# Side-chain swaps in a minibinder against a Methanomicrobiales kinase

The target is a non-specific serine/threonine protein kinase from Methanomicrobiales.

Target sequence: MPIDADIIKSLHKYEIRILHALERMMKHYRWVPEDDLRAAVKLSPPEMKYRLGNLIHRDLIRSDSVPYKGYTLVFAGYDALALSDLAGKKTISALGSMVGVGKESEIYEALGFGIVILKLHKVGQRSFQTLKTNREYMPGEGHCPWIFASAKSAKREYEALKALNGKVNVPVPIDINRHVIVMSQVSGANLIRCVLEDPDTIYRQILDEVKKAYAAGFIHGDLSEYNIMTDGETVWLIDWPQWIPPTHQNADAVLRHDLENVITYFAKKYQTKYDLEEAVSFVTKP

Starting binder sequence: QKIDEEEIEQLKRQVVPLAKFVKKLEKQGFDKKLIKELSRVLQQLAKELAKGDKPDTEEIEKLMDEIFKDQAIILKNSGTFKWIF

The two are predicted to dock like this:
Amino acid sequence: MPIDADIIKSLHKYEIRILHALERMMKHYRWVPEDDLRAAVKLSPPEMKYRLGNLIHRDLIRSDSVPYKGYTLVFAGYDALALSDLAGKKTISALGSMVGVGKESEIYEALGFGIVILKLHKVGQRSFQTLKTNREYMPGEGHCPWIFASAKSAKREYEALKALNGKVNVPVPIDINRHVIVMSQVSGANLIRCVLEDPDTIYRQILDEVKKAYAAGFIHGDLSEYNIMTDGETVWLIDWPQWIPPTHQNADAVLRHDLENVITYFAKKYQTKYDLEEAVSFVTKP
Amino acid sequence: QKIDEEEIEQLKRQVVPLAKFVKKLEKQGFDKKLIKELSRVLQQLAKELAKGDKPDTEEIEKLMDEIFKDQAIILKNSGTFKWIF
């Protein structure tokens, strides 16, 4: 379900308090017991019932009554917490349209200082759909691994964007909260959607950005025509949560795979004949 | 309530994207008076952020509020955005 700005705007301070308590207590419970939750948020039983009812109705939490009455956050509740915090800091003021839905993320336009991009990391969402029980996915992450995996993925990407900003054409990192990154909007479209007038020039620009990232200590780890943006004159590298350093034991294989994906794409679409060893040599040369 | 060093670094990273946004608004024919005001406020913010040692955090917050106000007025009839607060 796309984010609903009206739901976020209408959240009562007691409802936000409940969402925060759920986030904390879900480290210890798959379903946070109602009495423990009420004690933590210090609301009367009638107030608690009313607020929980609103949160359930808005699909921000779920309840279960077996073996006891309990509650848990869902992605929409986690989204609400992150976006409420970002709005409170004035990092964003308004939500725009959803502009992308990926396997592990959702992308929205928003209004902050100008138009910004919100990237909501949704790691494990697809795995929950393919598994019969969510408790078996990513053991060792407690009772809600998807929240922690998503926040960790966002943190990894934000670290890369901060380190690469000013060195490599990447989206400008603006802010992060939980699983949500706020970043600048880049020009153009994904390479897969483009028909290039001069493929050789764009290919060389891609190699230049990969080389600069490598020198800065970053191998992309998931480079492809889906993660390269261009307006036909400039390229940007996006989607960095899989990055590894050149000191990683698999660095050479990962870099070669990144470059092979790009070379294969250009060969298929433009019948180019770029050499992998030449590309690797160029990227890794000081 | 005071913005910290990390928040200032975040704002510095936004100056160029915001300048591009203002130029895009000019090309799209939005209210020219408000766009000129937004451009002026952005220039003041960039100037304050460029101070090395201790930028005036109250002035920065005032300029941020002016930017949010101006862009909200400019975009209010577009139907593109739904305000969160």

All structures, and all verdicts on whether a swap helps binding, are computed rather than measured.

## Q14R, E66Q and F85L

What do Q14R, E66Q and F85L do together?

The design outperforms the start in silico and becomes the parent sequence. In helix 1, Arg14 keeps glutamine's contacts with target Phe113 and Ile174 and adds a hydrogen bond to the target's Lys90 backbone. Terminal Leu85 retains target Ala87 but loses Ser93, while position 66 has no lasting contact either way. The new bond may help, though no swap is isolated.

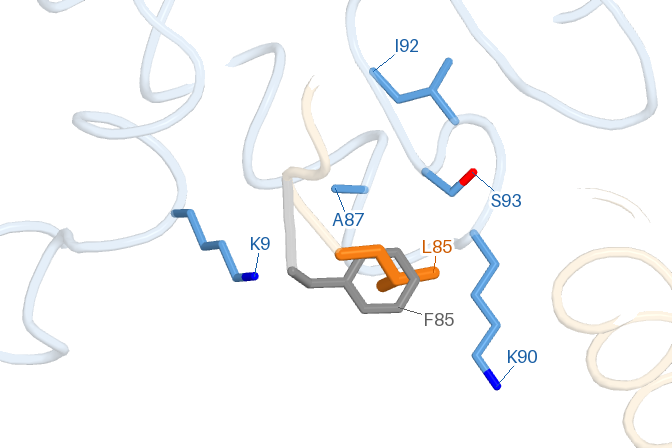
F85L, old side chain gray and new orange, with target residues including Ala87 and Ser93 in blue. Here and below, any dashes link polar atoms that lie close in one sampled model; the text counts only contacts that most of the models share.

## Q10N, R13M and Q71M

How does the binder fare with Q10N, R13M and Q71M?

It underperforms badly in silico and is dropped. Binder Gln10 loses its hydrogen bond to target Asp175, Arg13 its bond to the target's Pro173 backbone, and Gln71 in helix 3 its bonds to the target's Gly112 and Gly114 backbone. Asparagine has less reach and methionine's side chain has no donor, which plausibly explains these losses.

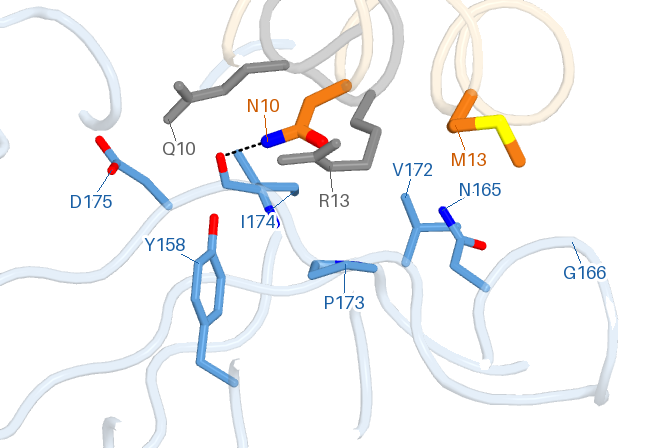
R13M and Q10N beside target Pro173, Ile174 and Asp175.

## R14Y

What follows from R14Y alone?

The swap is predicted to be strongly deleterious, so Arg14 stays. Tyrosine still lies against target Phe113 and Ile174, but bonds to the backbone of Phe113 and Ile115 instead of Lys90. Binder Arg13 also lets go of target Pro173, suggesting that the ring fits at its neighbor's expense.

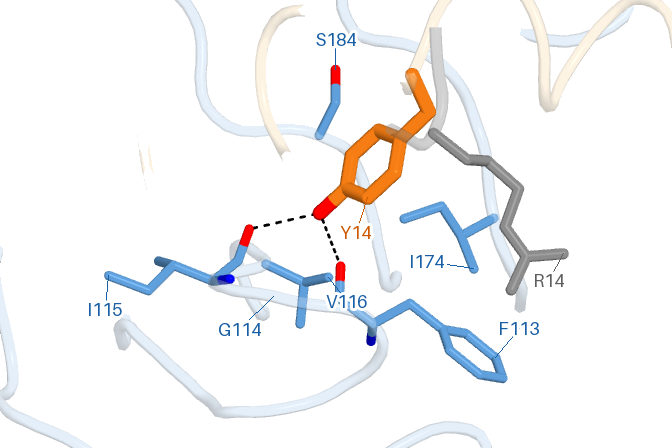
R14Y near target Phe113, Ile115 and Ile174, with the old binder laid onto the new pose.

## V15S

Does V15S in helix 1 make a difference?

It is predicted to be beneficial and joins the parent sequence. Valine and the smaller, polar serine both merely graze target Phe113. Binder Phe68 gains contact with target Gly112 and binder Gln71 loses target Phe113, but these shifts do not clearly explain the gain.

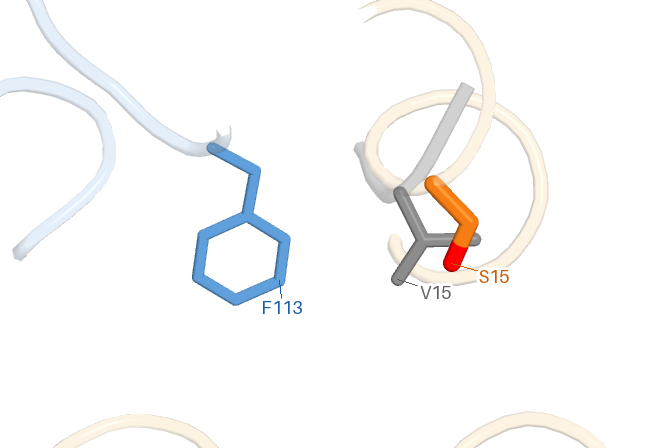
V15S beside target Phe113.

## M64Y, D65E and I67K

What happens when helix 3 takes M64Y, D65E and I67K?

The design underperforms severely in silico and is discarded. In the parent sequence, Met64 and Ile67 rest against target Phe113, and Asp65 forms a salt bridge with target Lys90. The variant cannot be placed reliably, so it is only an inference that bulk and charge disrupt the nonpolar surroundings of Phe113.

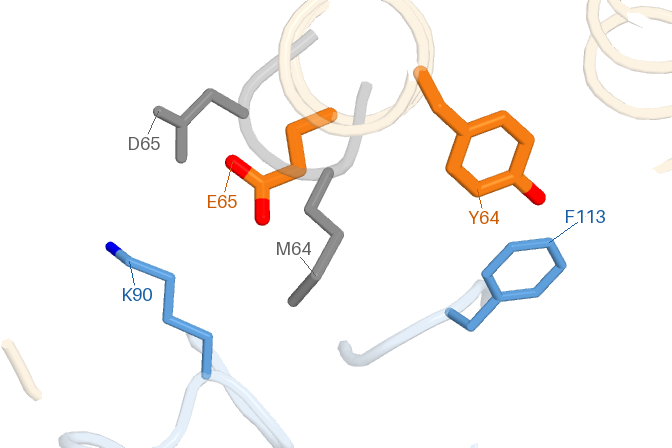
D65E and M64Y with target Lys90 and Phe113.

## R13M

What does R13M do by itself?

It is predicted to be deleterious and is not kept. Methionine preserves contact with target Val172 but forfeits arginine's hydrogen bonds to target Tyr158 and the Pro173 backbone. Nonpolar contact alone seems insufficient here.

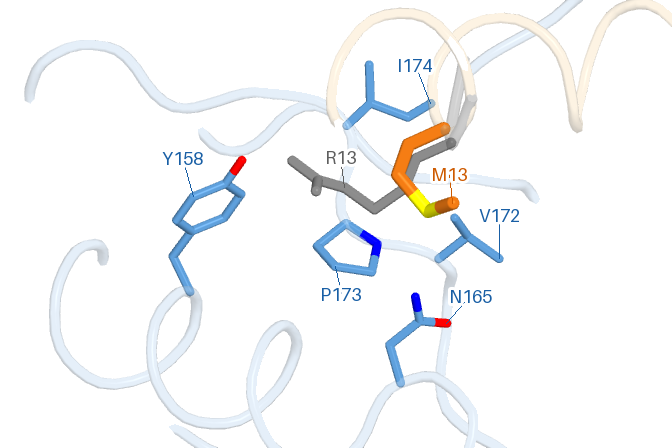
R13M among target Tyr158, Val172 and Pro173.

## F81Y

How does the binder's C-terminal loop respond to F81Y?

The swap is predicted to be neutral, and Phe81 remains. Either ring covers target Ala94, Gly96, Ala110 and Leu111, although tyrosine loses Ile115. This patch apparently accommodates a hydroxyl without rewarding it.

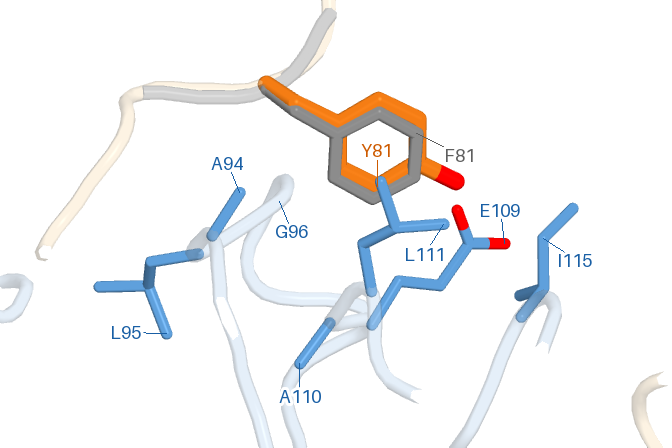
F81Y with target Ala94, Gly96, Leu111 and Ile115.

## K20N, F68Y and L75E

Where do K20N, F68Y and L75E lead?

The design underperforms in silico and is set aside. Asn20 lacks lysine's hydrogen bonds to target Ser187 and the Gln185 backbone. Tyr68 gains a bond to the target's Lys90 backbone but leaves Ser93 and Gly112, while Glu75 puts a charge against nonpolar target Leu111. Any of these could contribute.

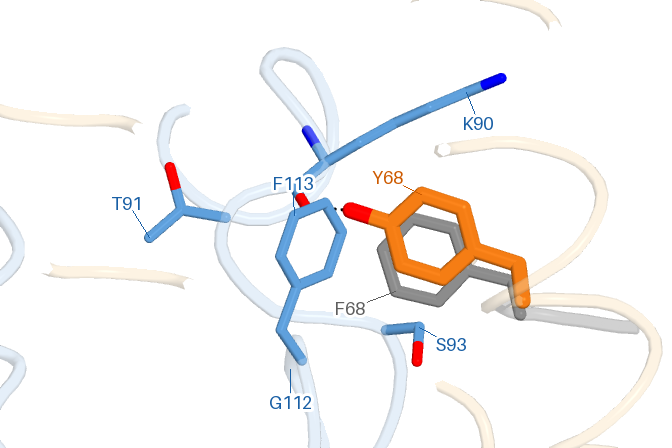
F68Y near target Lys90, Gly112 and Phe113.

## I67R

What is the effect of I67R in helix 3?

It is predicted to be highly deleterious, so Ile67 stays. Isoleucine sits against target Phe113, whereas the arginine variant has no dependable modelled placement. The same happens in the design containing I67K, suggesting that a long, charged side chain is unsuited to this hydrophobic spot.

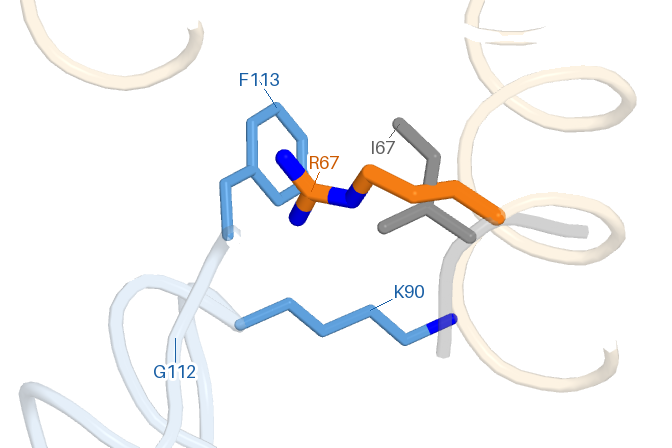
I67R laid onto the earlier design's pose, near target Lys90, Gly112 and Phe113.

## R13M, K82E and I84Y

What if R13M accompanies the loop swaps K82E and I84Y?

The combination underperforms by a wide margin in silico and is rejected. Met13 again keeps only target Val172. Binder residues 82 and 84 lose their backbone hydrogen bonds to target Leu95 and Ser93, and binder Trp83 pairs with Leu95 instead. The loop appears to slip along the target strand, perhaps to accommodate tyrosine.

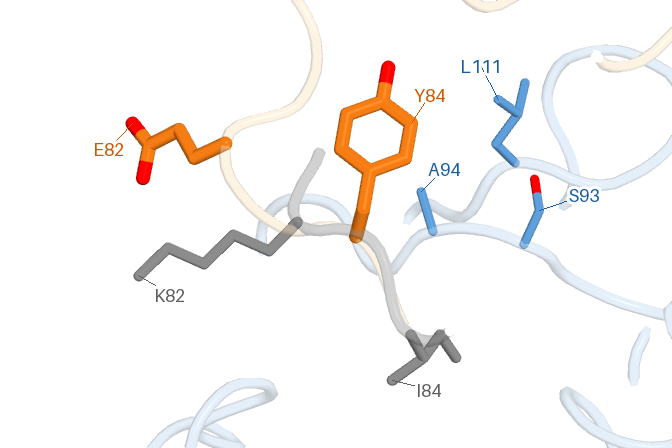
I84Y and K82E near target Ser93 and Ala94, with the old binder laid onto the new pose.

## R13K

How does R13K, which keeps the positive charge, compare?

It is predicted to be strongly deleterious, and Arg13 is retained. Lysine touches target Val172 but bonds to neither Tyr158 nor Pro173. Binder Glu6 and Gln10 also lose their links to target Lys162 and Asp175. Arginine's reach and broad, hydrogen-bonding guanidinium group probably matter more than charge alone.

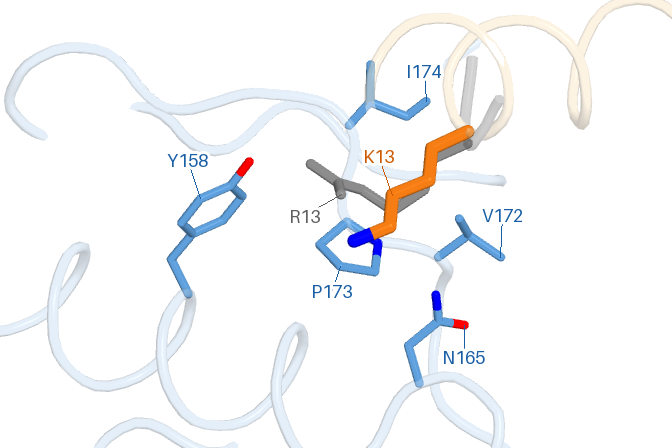
R13K beside target Tyr158, Val172 and Pro173.

## R13M, K20E and K82D

What comes of replacing three positive residues through R13M, K20E and K82D?

The design underperforms in silico, leaving the parent sequence unchanged. Met13 lacks arginine's hydrogen bonds, and Glu20 loses target Gln185 and Ser187. Asp82 keeps the backbone bond to target Leu95, so that pairing does not require lysine. Since R13M alone also underperforms, the acidic swaps cannot be assigned a cost.

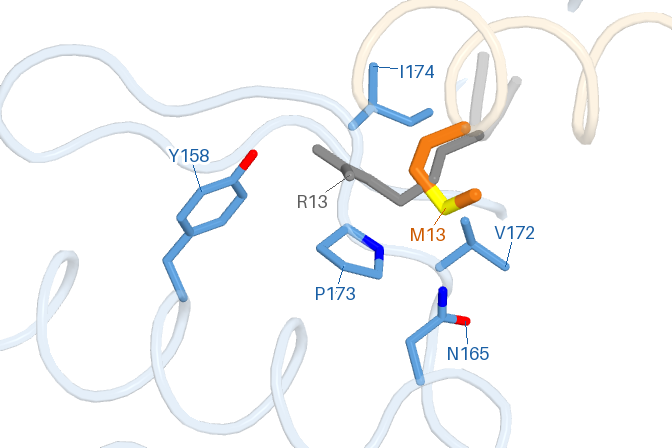
R13M with target Tyr158, Val172 and Pro173.

## F81N, I84K and L85A

How do F81N, I84K and L85A affect the loop?

Together they are predicted to be deleterious and are not adopted. Asn81 abandons phenylalanine's nonpolar patch, and small Ala85 loses target Ala87. Lys84 forms a salt bridge with target Asp6, while its backbone partner shifts from target Ser93 to Leu95. The new charge pair seemingly cannot repay the lost hydrophobic contact.

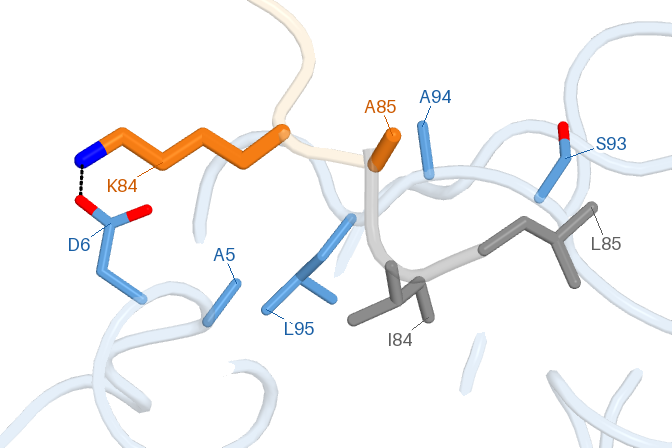
I84K and L85A near target Asp6, Ser93 and Leu95, with the old binder laid onto the new pose.

## L11E, D65F and W83Y

What results from L11E, D65F and W83Y?

This design underperforms heavily in silico and is dropped. Beforehand, Leu11 brushes target Phe113, Asp65 pairs with target Lys90, and Trp83 lies over target Ser93, Ala94 and Leu111. Phenylalanine cannot form that salt bridge, and glutamate may be unwelcome near Phe113, but the variant's placement is too uncertain to reveal a cause.

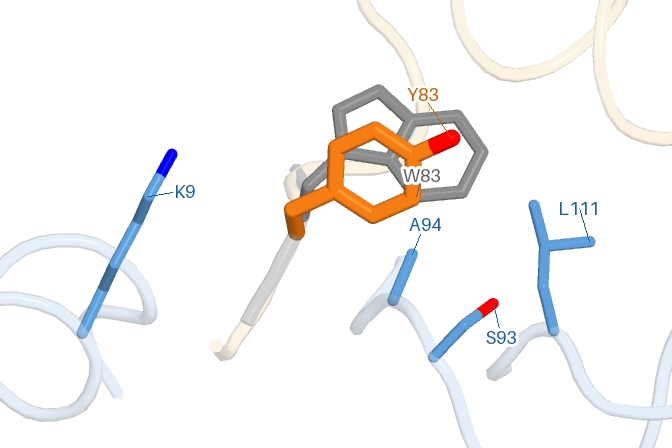
W83Y with target Ser93, Ala94 and Leu111.

## Q1S, Q10N and I84Y

How does a design with Q1S, Q10N and I84Y perform?

It greatly underperforms in silico and is not kept. Position 1 has no stable target contact, and Asn10 keeps the bond to the target's Ile174 backbone but loses Asp175. Tyr84 gives up target Ala5, Ala87, Ile92 and the Ser93 backbone bond for Lys9 and Ala94. This repeated displacement casts suspicion on tyrosine without isolating it.

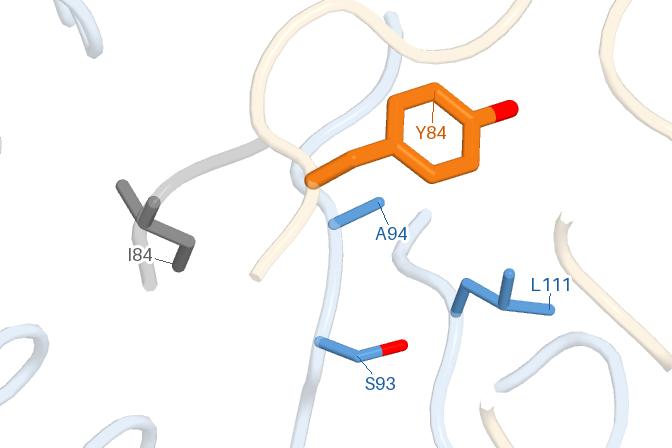
I84Y near target Ser93 and Ala94, with the old binder laid onto the new pose.

## P17L, K82V and W83H

What do P17L, K82V and W83H bring?

The design outperforms the parent sequence in silico and replaces it. Leu17 keeps target Ile174 and trades Val116 for Val172 and Ser184, and removing proline may also steady helix 1. Val82 retains the backbone bond to target Leu95 and adds Ala5, while His83 keeps only target Ala94. Binder Leu11 and Leu45 now press against target Phe113, though binder Arg13 retains only its bond to target Pro173. Better nonpolar fit is plausible, but the credit belongs to the set.

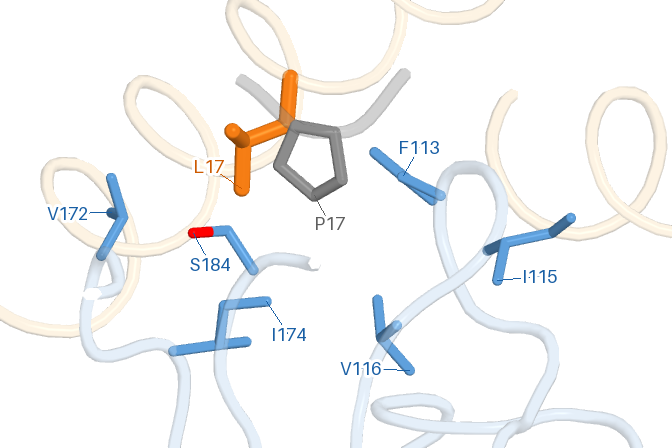
P17L among target Val116, Val172, Ile174 and Ser184.

## I3L, Q10N and E61D

Do I3L, Q10N and E61D shift the balance?

They are predicted to be neutral and are not carried forward. Position 3 forms no lasting contact, Asn10 loses glutamine's hydrogen bonds to target Ile174 and Asp175, and Asp61 turns a glancing contact with target Lys90 into a salt bridge. Gain and loss may cancel, or both may be small.

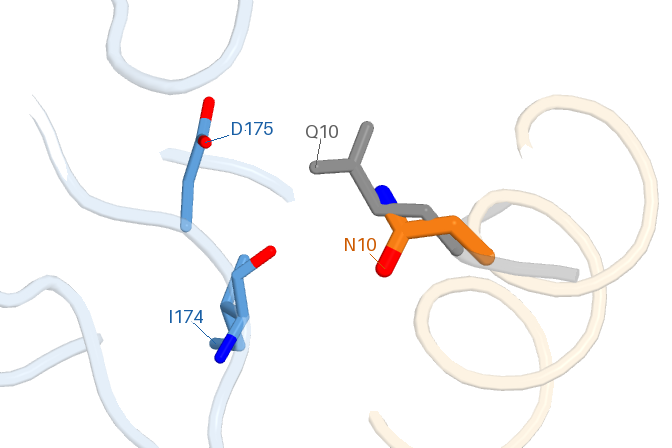
Q10N beside target Ile174 and Asp175.

## What does this target want from a binder?

The best design carries Q14R, V15S, P17L, E66Q, K82V, W83H and F85L, and it far outperforms the start in silico, with a confidently modelled interface.

Final sequence: QKIDEEEIEQLKRRSVLLAKFVKKLEKQGFDKKLIKELSRVLQQLAKELAKGDKPDTEEIEKLMDQIFKDQAIILKNSGTFVHIL

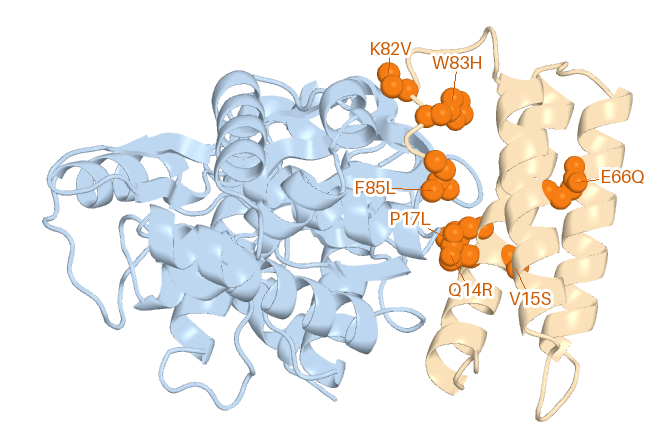
The final complex, target pale blue and binder pale orange, with side chains that differ from the start as orange spheres.

The predictions favor a hydrophobic enclosure for target Phe113, built from binder Leu11, Leu18, Leu45, Met64, Ile67 and Phe68, with Leu17 against target Ile174 nearby. Around it they favor long hydrogen-bond donors that reach the target's backbone: Arg13, Arg14 and, less certainly, Gln71. Binder Asp65 supplies a charge partner for target Lys90, and serine is preferred to valine at position 15 for unclear reasons.

In the binder's loop, the predictions favor an aromatic ring at 81 and aliphatic residues at 82, 84 and 85, whose backbone pairs with target Leu95 and Ser93. Single swaps argue against methionine or lysine at 13, tyrosine at 14 and arginine at 67. Combined swaps add more tentative warnings against tyrosine or lysine at 84 and against charges replacing the nonpolar residues that face target Phe113 and Leu111.